# Nanobody substitutions at a helical site on the spore protein Tlp

The target is the small, acid-soluble spore protein Tlp from Geobacillus thermodenitrificans: MPRPKPDDRSDNVEKLQDMVQNTIENIEKAEETMQFASPEERERIREKNRRREEAIAAMRAEIKDEAAAREHGYQ

The starting binder is a 122-residue nanobody (VHH): ELQLVESGGGLVQAGGSLTVSCAASGFSISIYTIGWSRQAPGKERELVAGINMDGRIEYADTVKGRFTISRDNAKNTLYLQMNSLKPEDTAMYYCARARSFPKILGGPYAYWGQGTQVTVSG

This is the structural model for those sequences.
């Protein structure tokens, strides 16, 4: 078989998975700083991490959509 | 604050069943690897079951076929249904969130709860 044509949707899934990983690492880093933070700073960190969690949920939904599209596009 | 609170432990006869729960607050359990560990007196802590964000589940060989992990994302709660309980299942049961995306039963876990005691009498 000739070299498969690169599929931008393939790269999208890997990029999204990397972004999810990086975002979780950022959440964990921020959580470590909460132990040294004032109550107000802890609340700001929690809010930012809530938005990060929302972004992760959106990226996971997109990964599932990309995976489903591949499966159906070649059946 | 980030909390994991276990409940539902108790005394049960060998062969019986028990479900323990872990209520999470301060984060969504749906986007992490989260699992159950146990520690019997004088023994090392043992990871027994875990579930990752994709819904993949792994069990330790010592509980496979008897224990079922599940989660309810709407309630932000993790469960462990334990069937065919044996005296050697007697332990403090802890839930925890894994750091990053490690192996479900191999990766480092953090943010431990206080535990719930399960005692199985023969």
């Amino acid at each position: 078989m000739p070299r498969p044509k690169p599929d931008d949707r393939s790269d999208n899934v890997e990029k999204l998975q990397d972004m999810v990983q990086n975002t979780i690492e950022n959440i964990e880093k921020a959580e470590e700083t909460m132990q040294f933070a004032s109550p107000e700073e802890r609340e700001r960190i929690r809010e930012k991490n809530r938005r990060r969690e929302e972004a992760i949920a959106a990226m996971r939904a997109e990964i599932k959509d990309e995976a489903a599209a591949r499966e159906h596009g070649y059946q | 604050e980030l909390q994991l609170v276990e409940s539902g432990g108790g005394l049960v006869q060998a062969g019986g069943s028990l479900t323990v729960s872990c209520a999470a607050s301060g984060f969504s359990i749906s986007i992490y690897t989260i699992g159950w560990s146990r520690q019997a007196p004088g023994k090392e802590r043992e990871l027994v079951a875990g579930i990752n964000m994709d819904g993949r589940i792994e069990y330790a060989d010592t509980v496979k076929g008897r224990f079922t992990i599940s989660r309810d994302n709407a309630k932000n709660t993790l469960y462990l249904q334990m069937n065919s309980l044996k005296p050697e299942d007697t332990a403090m049961y802890y839930c925890a969130r894994a750091r990053s995306f490690p192996k479900i039963l191999g990766g480092p876990y953090a943010y431990w709860g206080q535990g719930t005691q399960v005692t199985v009498s023969g």

The site is helical. It includes the target's acidic E14, D18, E28, E31 and E53, polar Q17 and Q21, nonpolar V20, I24, I56 and A57, and basic R46 and R60.

Numbering is sequential along each chain, with no antibody scheme. Target residues are labelled as such, and all others belong to the binder. Every structure and binding outcome here is a computational estimate, and none has been measured.

## Trial 1: I31M and R99Y

In the starting design, CDR1's I31 rests against target E53 and I56, while CDR3's R99 forms a salt bridge with target E32. With both substitutions, the modelled interaction gets weaker, so the start is kept. No reliable pose emerges, though losing a charge pair is one possible cause.

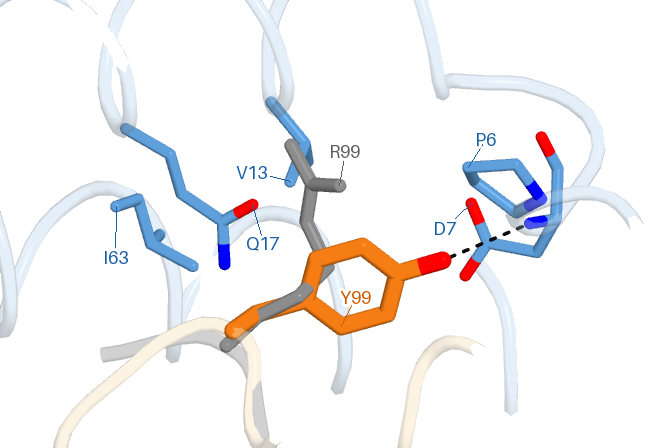
R99Y near target Q17 and I63, with the old binder laid onto the new pose, the old side chain gray, the new one orange and target residues blue. Dashes in these pictures mark polar contacts in a single prediction; the text follows the consensus of the predictions, so the two can differ.

## Trial 2: I31F, R99H and S100N

I31 and R99 change along with S100, which hydrogen bonds to target E28. The predicted effect is negative, and nothing carries forward. The binder's placement is uncertain, so added bulk, lost charge and disturbed hydrogen bonds cannot be told apart as causes.

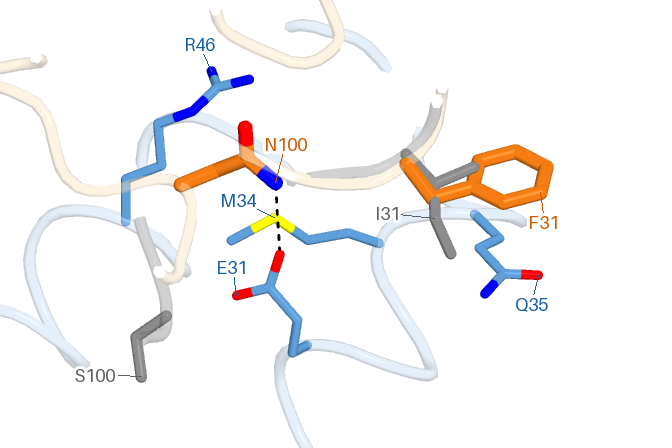
S100N and I31F with target E31, M34, Q35 and R46, the old binder overlaid on the new pose.

## Trial 3: Y32R, R56N and F101Y

Y32 hydrogen bonds to target E53, F101 lies against target V20, Q21 and I24, and CDR2's R56 has no steady partner. This variant is predicted to bind more weakly than the start and is dropped. There are no dependable new contacts to explain why.

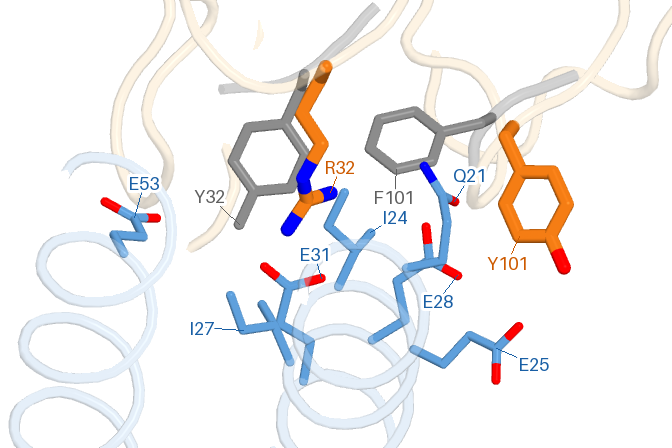
Y32R and F101Y among target Q21, I24, E28 and E53.

## Trial 4: Y32R and M53L

Y32 bonds to target E53, while CDR2's M53 touches target V20 and R60 and makes a backbone hydrogen bond to the latter. Predicted binding weakens, leaving the start in place. Branched leucine may fit less well than flexible methionine, but the pose is too uncertain to blame either substitution.

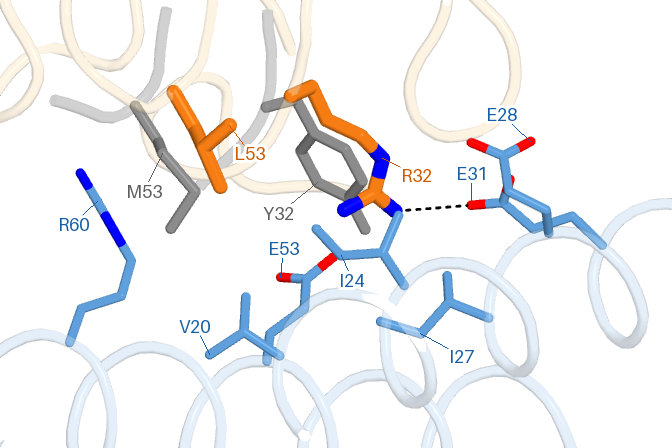
Y32R and M53L with target V20, E28, E53 and R60.

## Trial 5: R97H and Y111N

Both original residues engage target E31, R97 through a salt bridge and Y111 through a hydrogen bond. The pair has a negative predicted effect and is set aside. No trustworthy pose results. Plausibly, the shorter, largely neutral replacements cannot hold that carboxylate.

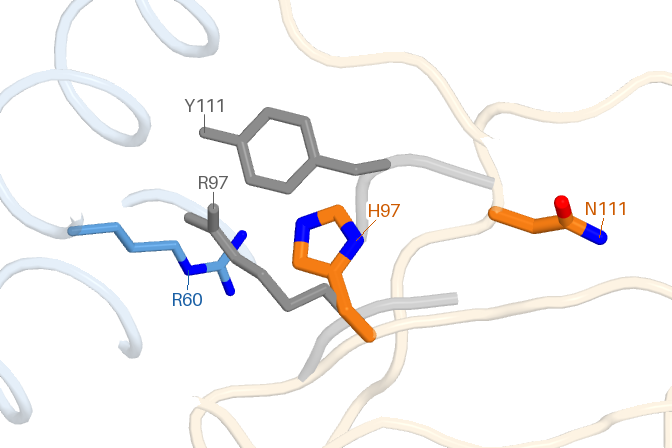
R97H and Y111N with target R60, the old binder superimposed on the new pose.

## Trial 6: F27K, R99K and S100H

F27 only grazes target E53, R99 pairs with target E32, and S100 bonds to target E28. The modelled interaction is weaker than that of the start, which stays. The new contacts are unresolved, but simply adding positive charge near this acidic surface seems insufficient.

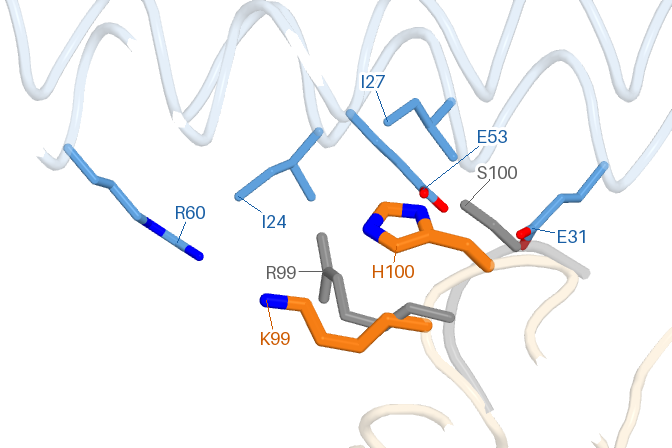
S100H and R99K with target I24, E31 and E53, the old binder laid onto the new pose.

## Trial 7: F27H and Y32V

Both aromatic residues sit by target E53, F27 brushing it and Y32 hydrogen bonding to it. The variant is expected to bind more weakly, and the start remains the best design so far. Valine has no hydroxyl to keep that bond, which may matter, although no settled pose supports this.

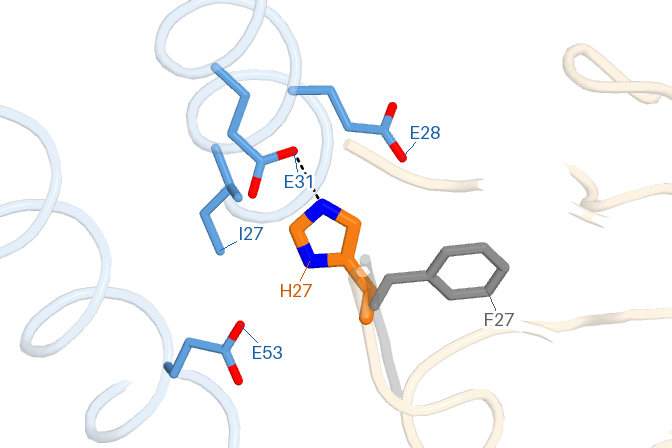
F27H with target I27, E28, E31 and E53, the old binder overlaid on the new pose.

## Trial 8: Y32R, F101Y and P102R

Y32 bonds to target E53, F101 covers target V20, Q21 and I24, and P102 has no steady contact. This combination is predicted to bind far more tightly and becomes the best design so far.

R32 now lies against target I24 and forms a salt bridge with target E28. Y101 keeps the ring's packing, extends it to target Q17 and makes a backbone hydrogen bond to target Q21. R102 touches and hydrogen bonds to target Q17.

Elsewhere, R97 gains a salt bridge to target E28, R99 gains a backbone bond to target Q21, and M53 trades target V20 for target I56. S30 loses its backbone bond to target R60, while R71 is no longer close to that like charge.

Better charge pairing and fuller coverage of the helix probably contribute. Trial 3 also contains Y32R and F101Y, so the difference lies in replacing P102, keeping R56, or both.

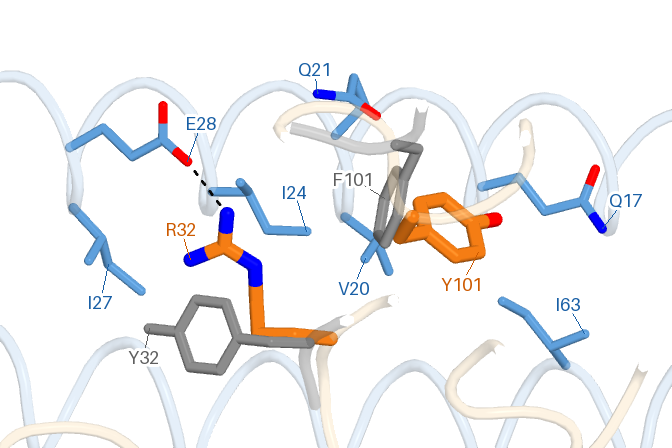
F101Y and Y32R with target Q17, V20, Q21, I24 and E28.

## Trial 9: S28T and I31V

S28 makes a backbone hydrogen bond to target E53, and I31 contacts target E53 and I56. The modelled interaction gets slightly stronger, and both substitutions carry forward. T28 adds a hydrogen bond to target E53, V31 retains only the glutamate contact, and D54 gains packing against target R60. The additions may just outweigh the lost contact.

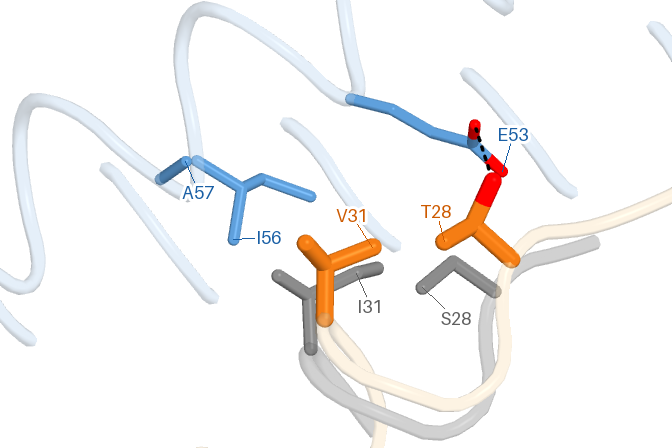
I31V and S28T beside target E53, I56 and A57.

## Trial 10: T28S, R56N and R99T

T28 bonds to target E53, and R56 has no stable contact. R99 now pairs with target E28 and makes a backbone bond to target Q21. The predicted effect is strongly negative, so the trial 9 design stays. Without a reliable pose, the contacts cannot show which substitution is responsible.

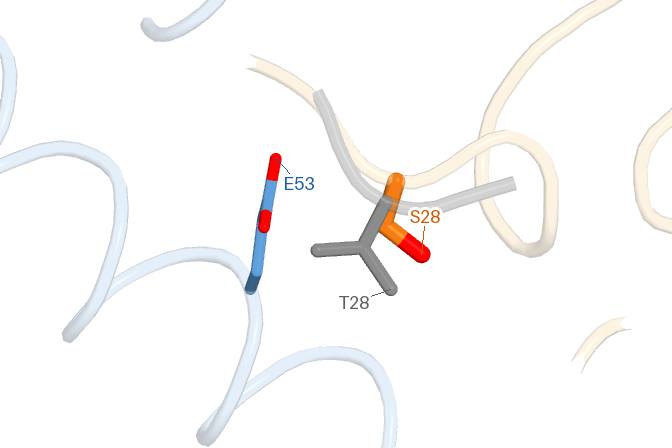
T28S beside target E53.

## Trial 11: D54E, R97N and R99N

All three original residues form salt bridges: D54 with target R60 and K64, R97 with target E28 and E31, and R99 with target E28. Predicted binding falls sharply, and the set is discarded. The new arrangement is uncertain, but removing two positive charges from an acidic patch is a likely cost.

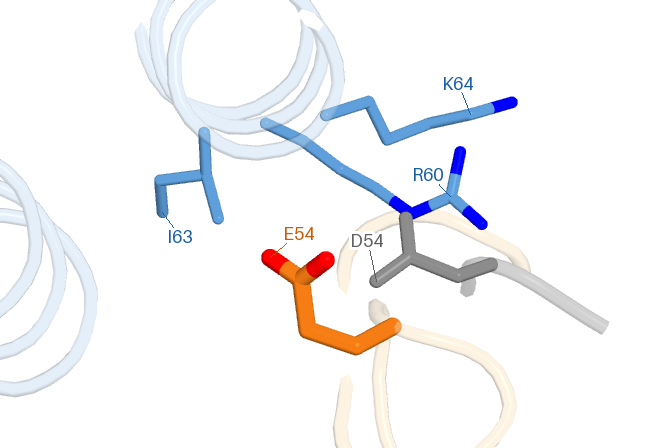
D54E near target R60, I63 and K64.

## Trial 12: I29L and I57T

Neither isoleucine touches the target consistently. The modelled interaction is about the same, so the trial 9 design is retained. The replacements also lack steady contacts. Elsewhere, S30 regains its bond to target R60 and R102 pairs with target E14, while D54 lets go of target R60 and R71 approaches that like charge. These shifts may cancel.

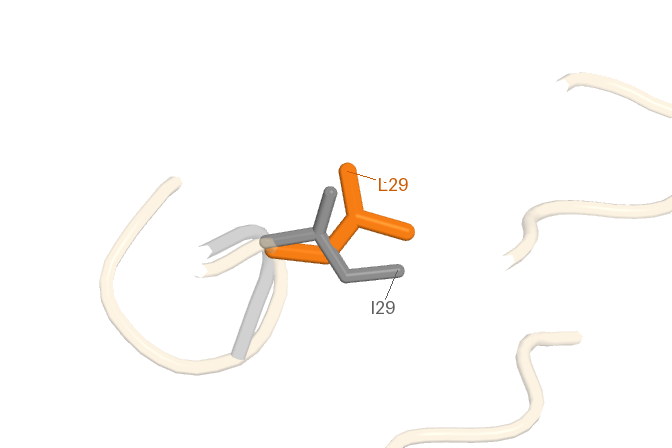
I29L, with no target residue close enough to draw.

## Trial 13: G26Y, D54Y and R102Y

G26 skims target E31, and D54 pairs with target R60 and K64. R102 bonds to the backbone of target E14, rests on target Q17 and pairs with target D18. The variant is predicted to bind far more weakly and is not kept. No dependable pose emerges, though lost charge pairs and three bulky rings could each contribute.

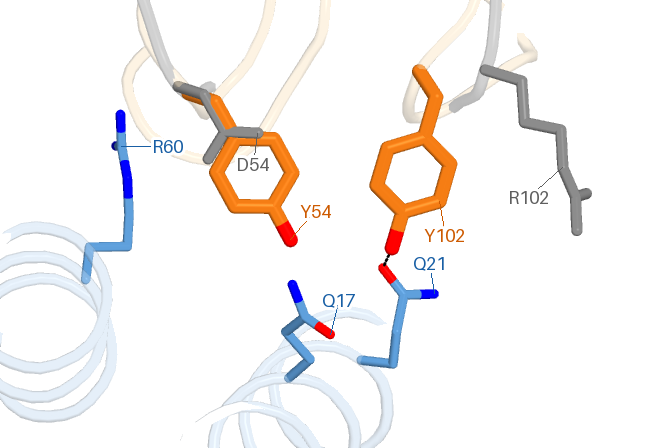
R102Y and D54Y with target Q17, Q21 and R60, the old binder superimposed on the new pose.

## Trial 14: V31I and A98G

V31 touches target E53, and A98 has only marginal contact with target E28. The predicted effect is positive, making this the best design so far.

The restored I31 spans target E53, I56 and A57, while G98 remains marginal. M53 regains target V20, and D54 loses its hold on target R60. Broader packing could help, or glycine could let CDR3 settle more comfortably. This trial does not separate the two.

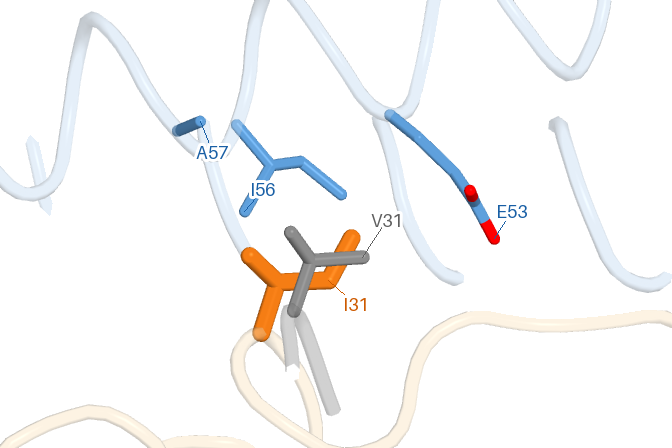
V31I against target E53, I56 and A57.

## Trial 15: R99Y and S100I

R99 has its backbone bond to target Q21 and salt bridge to target E28, while S100 just brushes target Q21. The modelled interaction gets much weaker, leaving the trial 14 design ahead. The pose is unresolved, but bulky, more hydrophobic side chains may suit this polar stretch poorly.

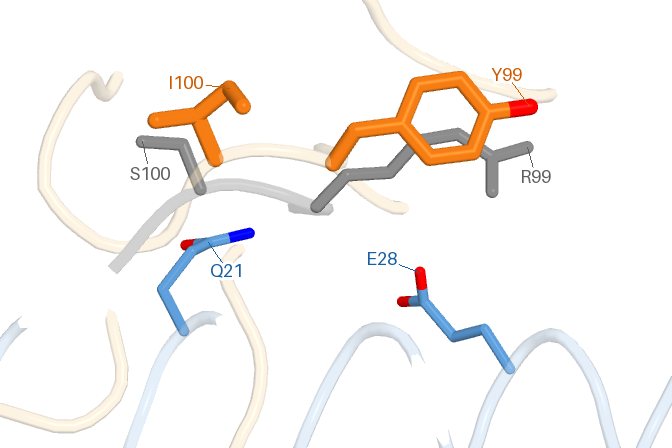
R99Y and S100I near target Q21 and E28.

## Trial 16: T28R and M53Q

T28 hydrogen bonds to target E53, and M53 sits against target V20 and R60. Much weaker binding is predicted, and neither substitution is kept. There is no reliable pose to inspect. Arginine may crowd a spot suited to a small hydroxyl, and glutamine may be too polar to replace methionine's packing.

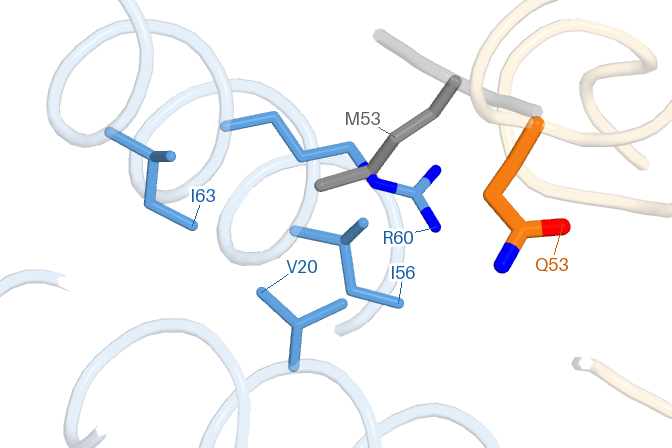
M53Q among target V20, I56, R60 and I63.

## Trial 17: T28K, R32H and M53Y

T28 bonds to target E53, R32 engages target I24 and E28, and M53 contacts target V20 and R60. The predicted effect is large and negative, so the trial 14 design stands. Histidine probably cannot maintain the salt bridge, but with the placement uncertain, extra bulk at the other positions is also plausible.

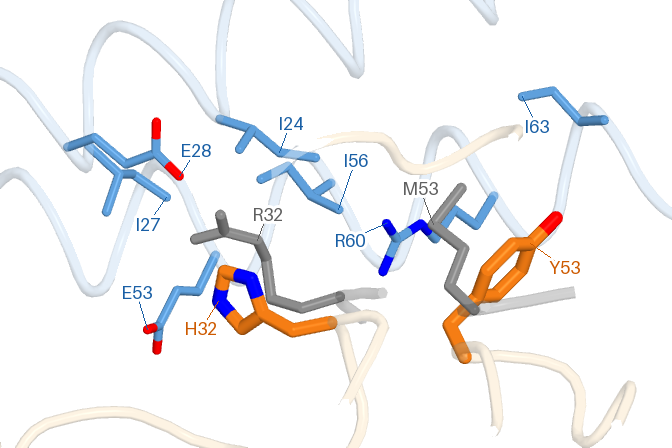
M53Y and R32H with target I24, E28, I56 and R60.

## Trial 18: T28S and I31V

T28 has backbone and side-chain bonds to target E53, and I31 spans target E53, I56 and A57. Predicted binding is essentially unchanged, and the pair is not adopted.

S28 keeps only the backbone bond, while V31 reaches the same partners as isoleucine. E1 gains packing against target R46 and D54 re-engages target R60, but M53 loses target V20 and R102 its bridge to target D18. Valine's adequacy here hints that G98 contributes in trial 14.

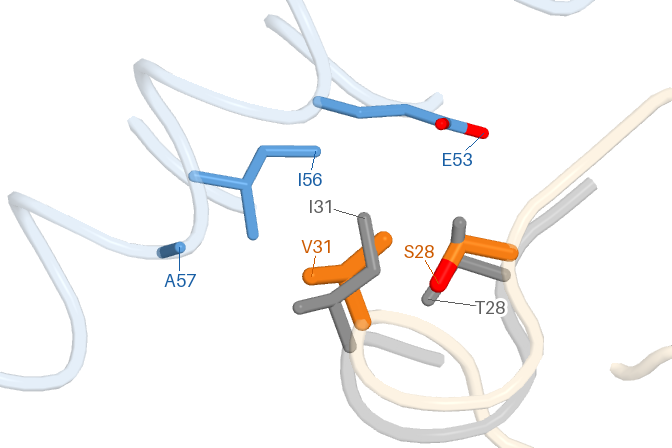
I31V and T28S beside target E53, I56 and A57.

## Trial 19: R99T and R102N

R99 engages target Q21 and E28, and R102 reaches target E14, Q17 and D18. The modelled interaction holds about level, so the trial 14 design stays.

T99 preserves the backbone bond to target Q21 and both touches and hydrogen bonds to target E28, perhaps compensating for the salt bridge. N102 only grazes target Q17, so R102's contacts appear dispensable here. With T28S and R99T each tolerated in other combinations, R56N becomes a suspect in trial 10, although the backgrounds differ.

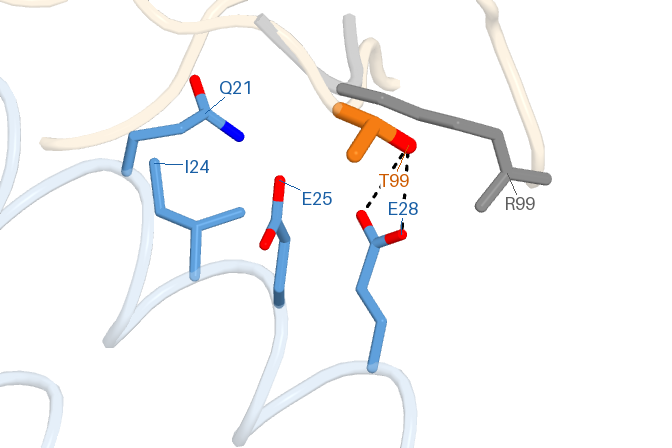
R99T with target Q21, I24, E25 and E28.

## The overall best design

The trial 14 design ranks highest: ELQLVESGGGLVQAGGSLTVSCAASGFTISIRTIGWSRQAPGKERELVAGINMDGRIEYADTVKGRFTISRDNAKNTLYLQMNSLKPEDTAMYYCARGRSYRKILGGPYAYWGQGTQVTVSG

It differs from the start by S28T, Y32R, A98G, F101Y and P102R. It is predicted to bind far more tightly, with moderate confidence in the modelled interface.

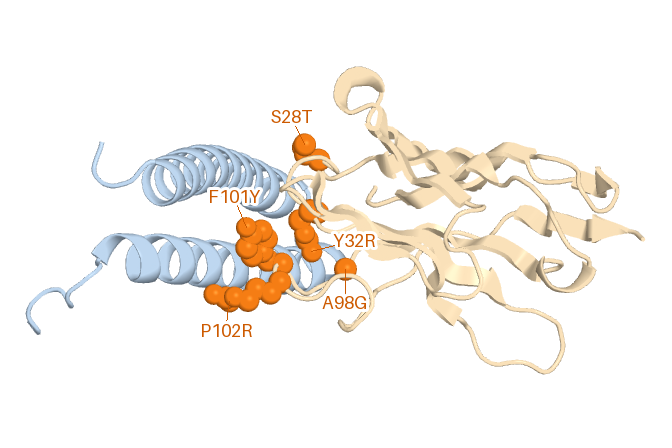
The whole final complex, with the target pale blue, the binder pale orange and side chains that differ from the start as orange spheres.

## What this target wants from a binder

The predictions favor arginines at binder positions 32 and 97, facing the acidic patch of target E28 and E31. Beside them, the favored CDR3 lays Y101 over target Q17 and V20 and makes backbone bonds to target Q21 from positions 99 and 101. Position 99 accepts arginine or, in one combination, threonine. Glycine at 98 and a residue other than proline at 102 may help shape this loop, though neither is tested alone.

Toward target E53 through R60, the models favor a small hydroxyl residue at binder position 28, isoleucine or valine at 31, and methionine at 53.

The predictions argue against combinations that put large residues at 28, place rings at 99, replace M53 or strip the charge from R32 or R97. Keeping R56 also looks prudent, although its contacts do not explain why. All these preferences are inferred from substitutions made in groups.